A tryptophan sits on a strand of our target, offering its broad aromatic ring to a binder, with more aromatic side chains and a scattering of charges across the site around it. The target is a protein from Cyanophyceae, classed with ribosomal protein S18 acetylase RimI and related acetyltransferases.

Here is its sequence: MTTYYEKIPFVWEEPKPLIPVPERLIFHSLNDVSIEDFTAAISCAMSSSLDRSDQKAVRELGADEVAAKLIAQVSNDFDYEPQWWQLGYNNVGELVGFIQPVIYRGCRKENLEEGTIYYIGVVPKQRGKRYIYDLLCQATHILQKIGVWQIFCDTDVLNAPMIRAFQDVGYRQFASPWQRPL

And here is our starting design, a minibinder of 63 residues: MTLREEIEAAKARLAISQDMEAEMIAAGSGEMALFHVERHVHATKELIERLRRELAEENGEPR

Computed backbone of the complex, before any changes:
Amino acid sequence: MTTYYEKIPFVWEEPKPLIPVPERLIFHSLNDVSIEDFTAAISCAMSSSLDRSDQKAVRELGADEVAAKLIAQVSNDFDYEPQWWQLGYNNVGELVGFIQPVIYRGCRKENLEEGTIYYIGVVPKQRGKRYIYDLLCQATHILQKIGVWQIFCDTDVLNAPMIRAFQDVGYRQFASPWQRPL
Amino acid sequence: MTLREEIEAAKARLAISQDMEAEMIAAGSGEMALFHVERHVHATKELIERLRRELAEENGEPR
Repeated sequence: MTTYYEKIPFVWEEPKPLIPVPERLIFHSLNDVSIEDFTAAISCAMSSSLDRSDQKAVRELGADEVAAKLIAQVSNDFDYEPQWWQLGYNNVGELVGFIQPVIYRGCRKENLEEGTIYYIGVVPKQRGKRYIYDLLCQATHILQKIGVWQIFCDTDVLNAPMIRAFQDVGYRQFASPWQRPL
Repeated sequence: MTLREEIEAAKARLAISQDMEAEMIAAGSGEMALFHVERHVHATKELIERLRRELAEENGEPR
């Protein structure tokens, strides 16, 4: 392990007004789409990721295996419901991307959960249109409806579109970037 | 809730996440799952440091 990358951390702290659902996308959850279709969407979205840990994982295992492990290995540390995990589609029915809102098990503060987004991504053909902003709005809206006291997220410092989306939605950088080994 | 109580609650959450992290490392868990626990450990440590600074200020320590 001789190389490193940096993650920049963001927090959303309640209370805040409920963020509106995005108007540009129609969402379908695991109640409506198969787990196989959801996994395929993740695999597609991980292609050409700007996140260096994603790039390493895809290089070592291939996008399909990474997506399968991501679904199968949402660990005992997290809880989710099928209706929280969603695929976004544009006006003509084309897949745009996915969101995986989750909560941290055992991290409740009074009656409120501690949330995060396990993964989120836009498929390559739909990039450059700011859809990551829409996906982040949807994921944040879902977590607010669940009832959270805060949401922790981060991204690779090189992932400028995701950083811009965090800032524009209203997340705050809460600490200096931190290094992880590749 | 007082700042001292918030710090103790955050420490309890940190201990849970650190135990989970250690178990995942020992079991050879997938990097993606481990990353999310590592992120939570990091974020909770930063929260504790922030709360400690706020407590020091509440106790009248000039800066």

Every structure and binding outcome we discuss is computed, and nothing has been measured. Each trial makes one or more replacements in the best design so far, which I call the reference.

We begin on the binder's second helix. After H40R, the predicted affinity for the target is lower. The histidine nestles among target Y104, C107, E114 and F152 and hydrogen bonds to E114, whereas the arginine variant has no reliable bound arrangement. Arginine could pair with a glutamate, so I infer that a compact ring matters more here than positive charge.

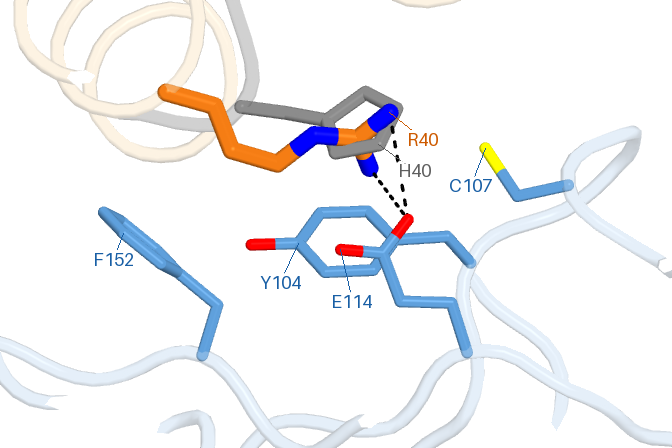
H40R is shown with the old side chain gray, the new one orange, and target Y104, C107, E114 and F152 blue. These views use one predicted model apiece and draw its polar contacts as dashes; only those that persist from model to model count as bonds in the text.

With M32R+A33K+H40Q+H42D in place, predicted binding falls. In the reference, M32 lies against target L70 and Y119, A33 grazes target Q73 and Y118, and H42 leans on target W178. The variant cannot be placed with confidence. Putting charges beside largely nonpolar surfaces while removing the H40 ring may be costly, but we cannot divide the blame.

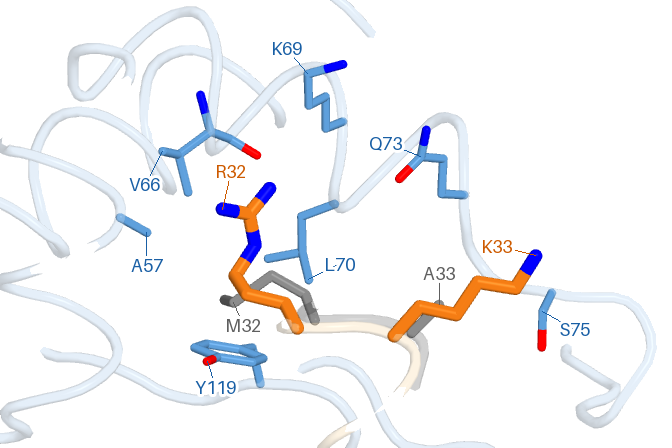
M32R and A33K are laid onto the earlier design's pose, near target L70, Q73 and Y119.

Once the F35M variant is considered, binding is expected to stay about level with the reference. The phenylalanine touches target K7, D154, W178 and R180, and methionine keeps only R180. Binder E31 also trades its salt bridge with target K56 for one with R180, and binder H40 loses target F152. The ring at 35 seems dispensable, but without a gain we keep the reference.

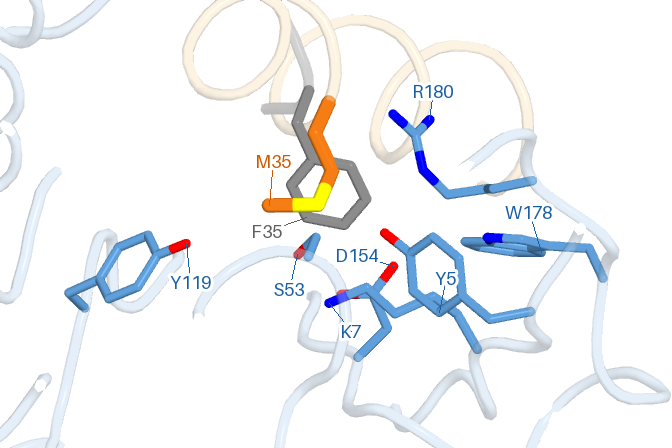
F35M appears with target K7, D154, W178 and R180.

The predicted verdict on M32F in the binder: essentially steady. Phenylalanine retains the methionine's contacts with target L70 and Y119 and adds A57 and V66. This nonpolar patch appears to accept either greasy side chain, with no evident reward for the extra contact, so M32 stays.

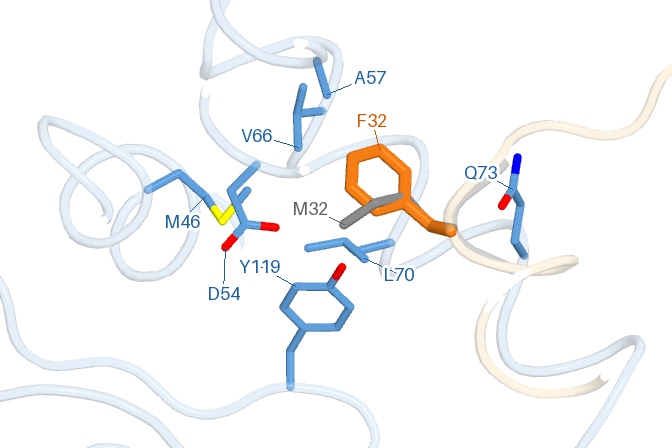
M32F is drawn among target A57, V66, L70 and Y119.

Here's the takeaway for M32Q+E38Q+H40R+E46Q: modelled binding deteriorates. These replacements make position 32 polar, remove the charge that pairs E38 with target R180, and alter E46, which rests on target F174 and A175. No dependable complex emerges. H40R is already unfavorable alone, so we learn little about the glutamines.

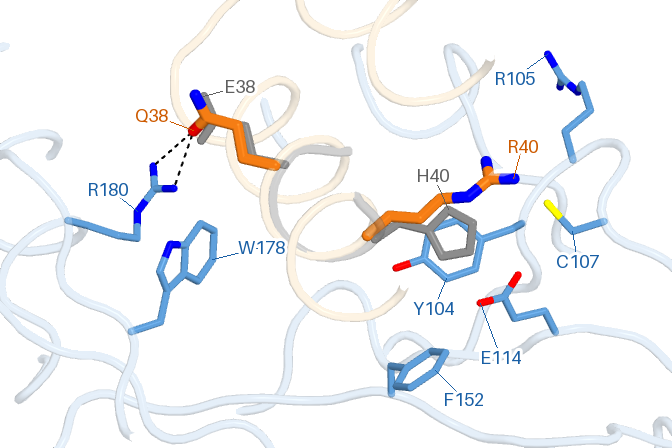
H40R and E38Q are shown with target Y104, E114, F152, W178 and R180.

Binding after R13M+R39Y+H42Y+E46L is predicted to be weaker. In the reference, binder R13 lies on target C107 and W149, while R39 hydrogen bonds to target T116 and forms a salt bridge with D154. Binder H42 and E46 cover the target's W178 and F174. The variant sheds charges and adds bulky rings, but its placement is too uncertain to show which change hurts.

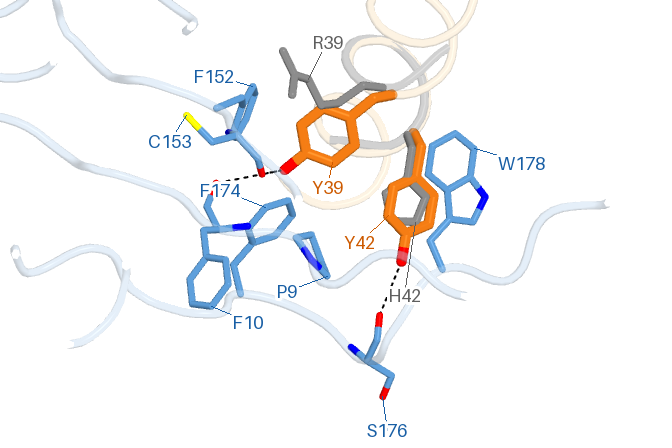
R39Y and H42Y appear beside target F152, C153, F174 and W178.

After E31R, the computed affinity is lower. The binder's glutamate pairs with target K56, though it also sits near the like charge of target E60. Arginine reverses both relationships in principle, and no trustworthy pose results. Perhaps facing the lysine costs more than approaching the glutamate repays.

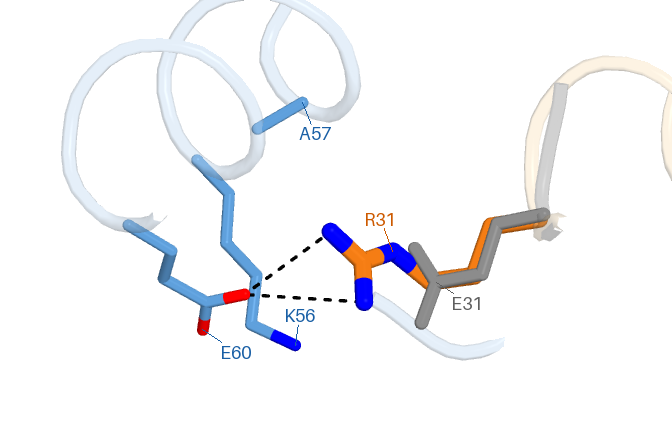
E31R is drawn with target K56, A57 and E60.

With M20K+G30T+M32I+H40Y in place, binding is expected to fall. Binder M20 and G30 only brush target D77 and Q73, respectively, while M32 and H40 are well seated. Tyrosine may be too large for the histidine's niche, although with simultaneous changes and no convincing complex, that remains a guess.

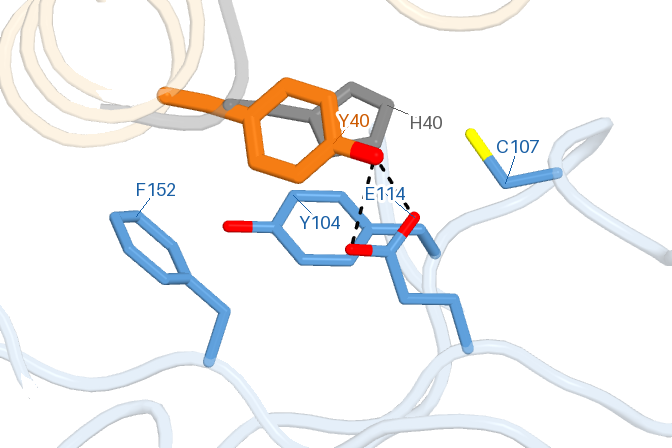
H40Y is shown among target Y104, C107, E114 and F152.

Once we consider A33L+F35A+A43I+E46R, binding is expected to decrease relative to the reference. Binder A43 fits against target F152 and F174, and A33 lies close to target Y118, so enlarging these alanines might crowd the interface. The variant also strips the ring from 35 and reverses the charge at 46. Its new contacts cannot be read reliably.

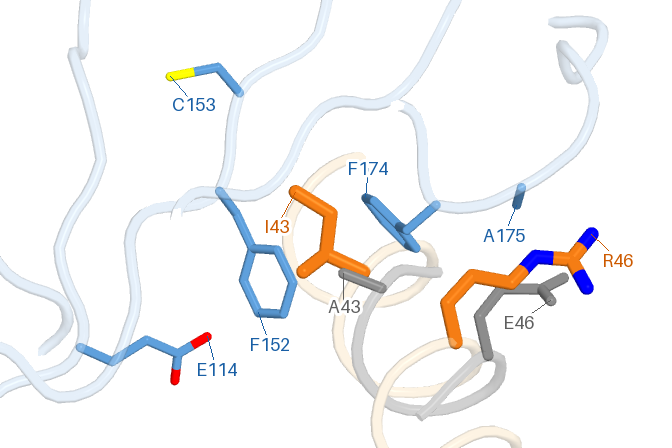
A43I and E46R appear with target F152, F174 and A175.

The predicted verdict on E31Q+H36A+H40F+H42F: worsened. Binder H36 ordinarily touches target F78 and Y118 and hydrogen bonds to the Y118 backbone. Alanine cannot supply that bond, phenylalanine at 40 cannot supply the one to target E114, and glutamine at 31 has no charge for target K56. Those losses together may explain why no clear binding mode appears. Our reference is still the starting design.

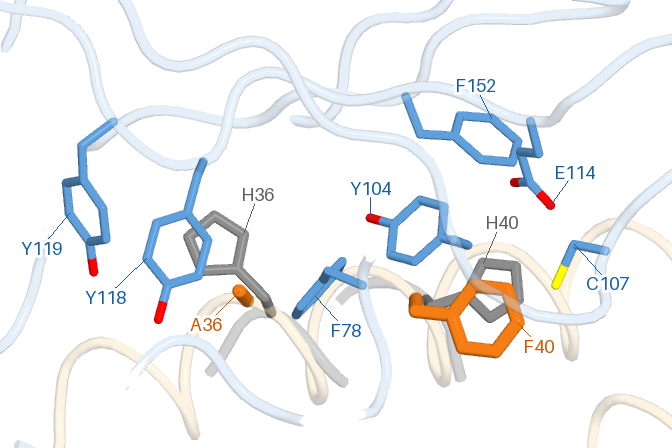
H40F and H36A are drawn near target F78, Y104, E114 and Y118.

Here's the takeaway for R39V: predicted binding improves greatly. Arginine's hydrogen bond to target T116 and salt bridge to D154 give way to valine packing against target F174 and W178. Binder M32 and A33 now rest on target Y118, and H42 reaches target F174. Meanwhile binder R13 leaves target W149, and binder E31 and R50 lose their salt bridges to target K56 and E13.

Why might that trade pay? Burying a long, charged side chain means stripping away its water, and a small hydrophobic one plausibly lets the helix settle better against the aromatic surface. The earlier tyrosine here is much bulkier, and comes with other changes. We carry R39V forward in a new reference.

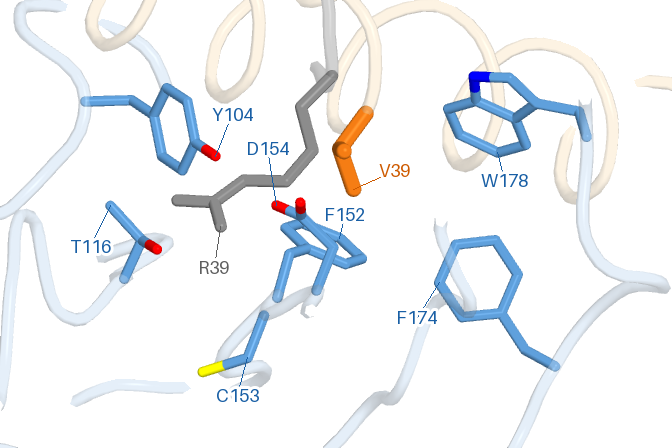
R39V is shown with target T116, D154, F174 and W178.

Binding after L47F is predicted to be about the same. Leucine and phenylalanine both lie against target W149, and the variant regains the salt bridge from binder R50 to target E13. Either hydrophobic side chain seems adequate, and we keep L47.

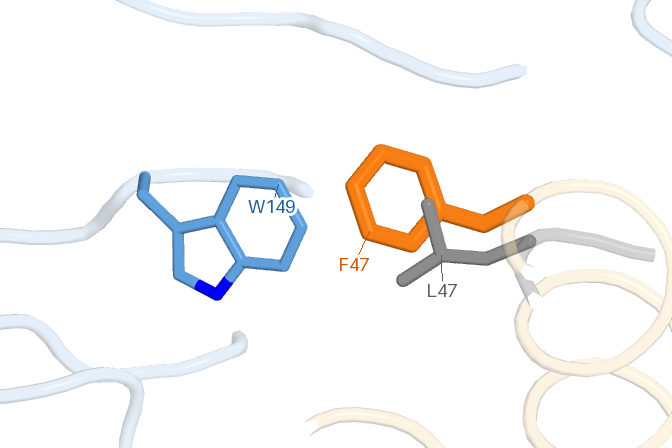
L47F appears beside target W149.

After I16E, on the first helix, the predicted affinity is far lower. Isoleucine sits against target C107, in a loop, and the glutamate variant finds no credible placement. The likely problem is a carboxylate, which prefers water, taking over a nonpolar contact.

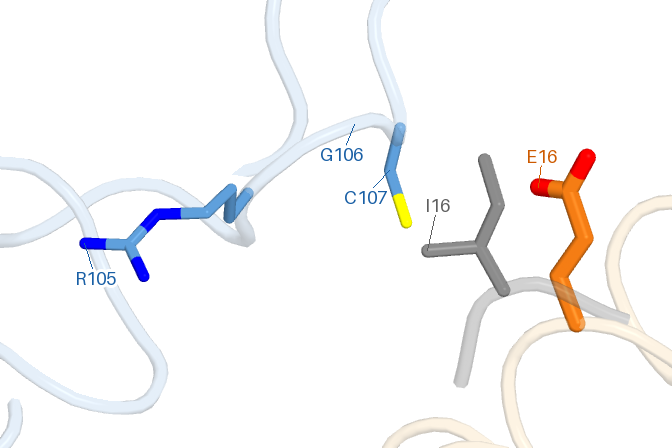
I16E is drawn alongside target R105, G106 and C107.

With F35V in place, modelled binding rises sharply. In the current reference, the phenylalanine touches target K7 and R180. Valine keeps both and adds target W178, which gains a hydrogen bond from binder E38 while losing its contact with binder H42. A short, branched side chain may fit beside the tryptophan better than a ring or a long methionine, though our methionine trial has arginine at 39, so the comparison is imperfect. F35V joins the reference.

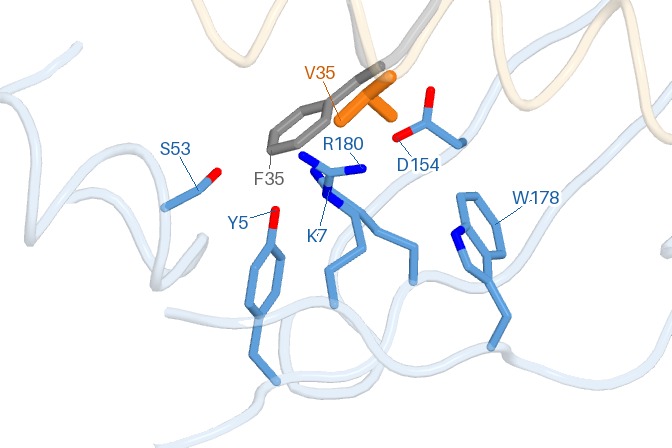
F35V is shown among target Y5, K7, W178 and R180.

Once the A12R variant is considered, binding is expected to stay roughly level with the reference. Neither alanine nor arginine makes a lasting contact with the target from this spot on the first helix. Binder I16 slips off target G106 at no apparent cost, and the reference is unchanged.

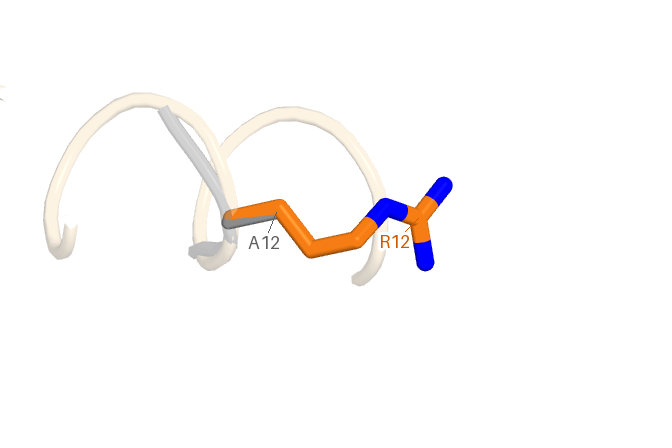
A12R is shown with no target residue near enough to draw.

The predicted verdict on A12R+I16V+E23R+G30V: improved. Binder E23 sits near the like charge of target D77, and arginine turns that encounter into a salt bridge. In the binder's loop, G30 only skims target Q73, while V30 rests on target K69 and hydrogen bonds through its own backbone to Q73. Valine at 16 keeps target C107 but lets go of G106, and R12 still has no steady partner.

The pose also shifts. Binder M20 gains target F78 and Y104, and E31 meets target K56, while binder M1, V35 and H36 lose contact with target E110, W178 and F78, respectively. The charge reversal and loop contacts are appealing explanations, but only A12R has been tried alone, with little effect. The whole set goes forward.

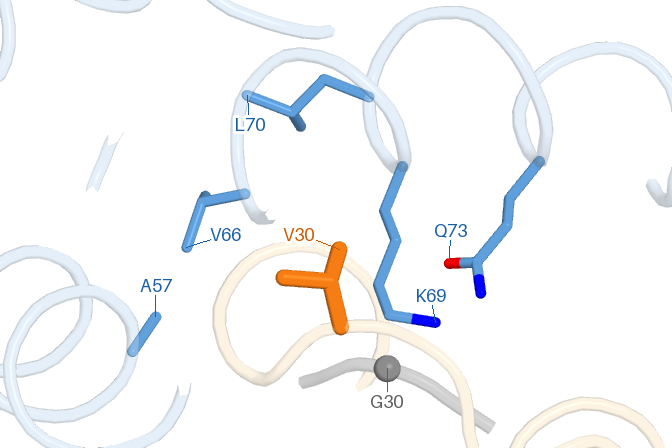
G30V appears with target V66, K69, L70 and Q73.

That makes A12R+I16V+E23R+G30V+F35V+R39V the best design of the series, with a confidently modelled interface and predicted binding far stronger than at the start.

Here is its sequence: MTLREEIEAAKRRLAVSQDMEARMIAAGSVEMALVHVEVHVHATKELIERLRRELAEENGEPR

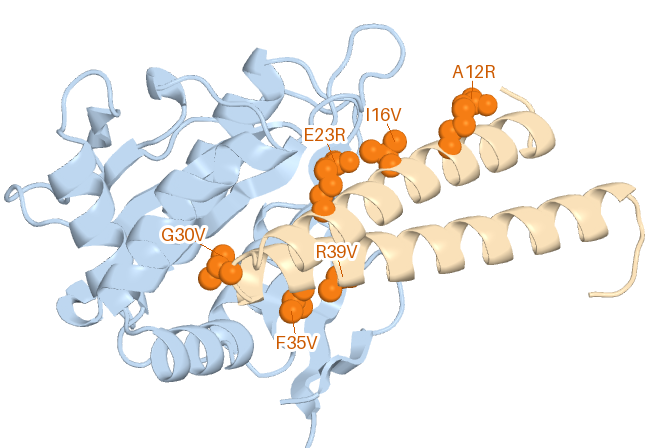
The whole final complex is shown with the target pale blue, the binder pale orange, and side chains that differ from the start as orange spheres.

So what does this target want from a binder? Most clearly, the predictions favor small, branched hydrophobic side chains at 35 and 39 on the second helix. In the final model, V35 meets target Y5, K7 and R180, and V39 lies among target K7, P9, F152, D154 and W178. Around them, the favored design keeps histidine at 40 bonded to target E114, and glutamate at 31 paired with target K56 and R180. Binder H36, E38, H42 and E46 add hydrogen bonds and A43 fits against target aromatics, though none of these is tested alone.

The predictions also favor a nonpolar residue at 16 against target C107, and accept methionine or phenylalanine at 32 and leucine or phenylalanine at 47. As part of a group, they favor a positive charge at 23 facing target D77 and valine at 30 beside target K69. What they advise against is arginine at 31, 39 or 40, glutamate at 16, and a bulky ring at 35 where valine fits.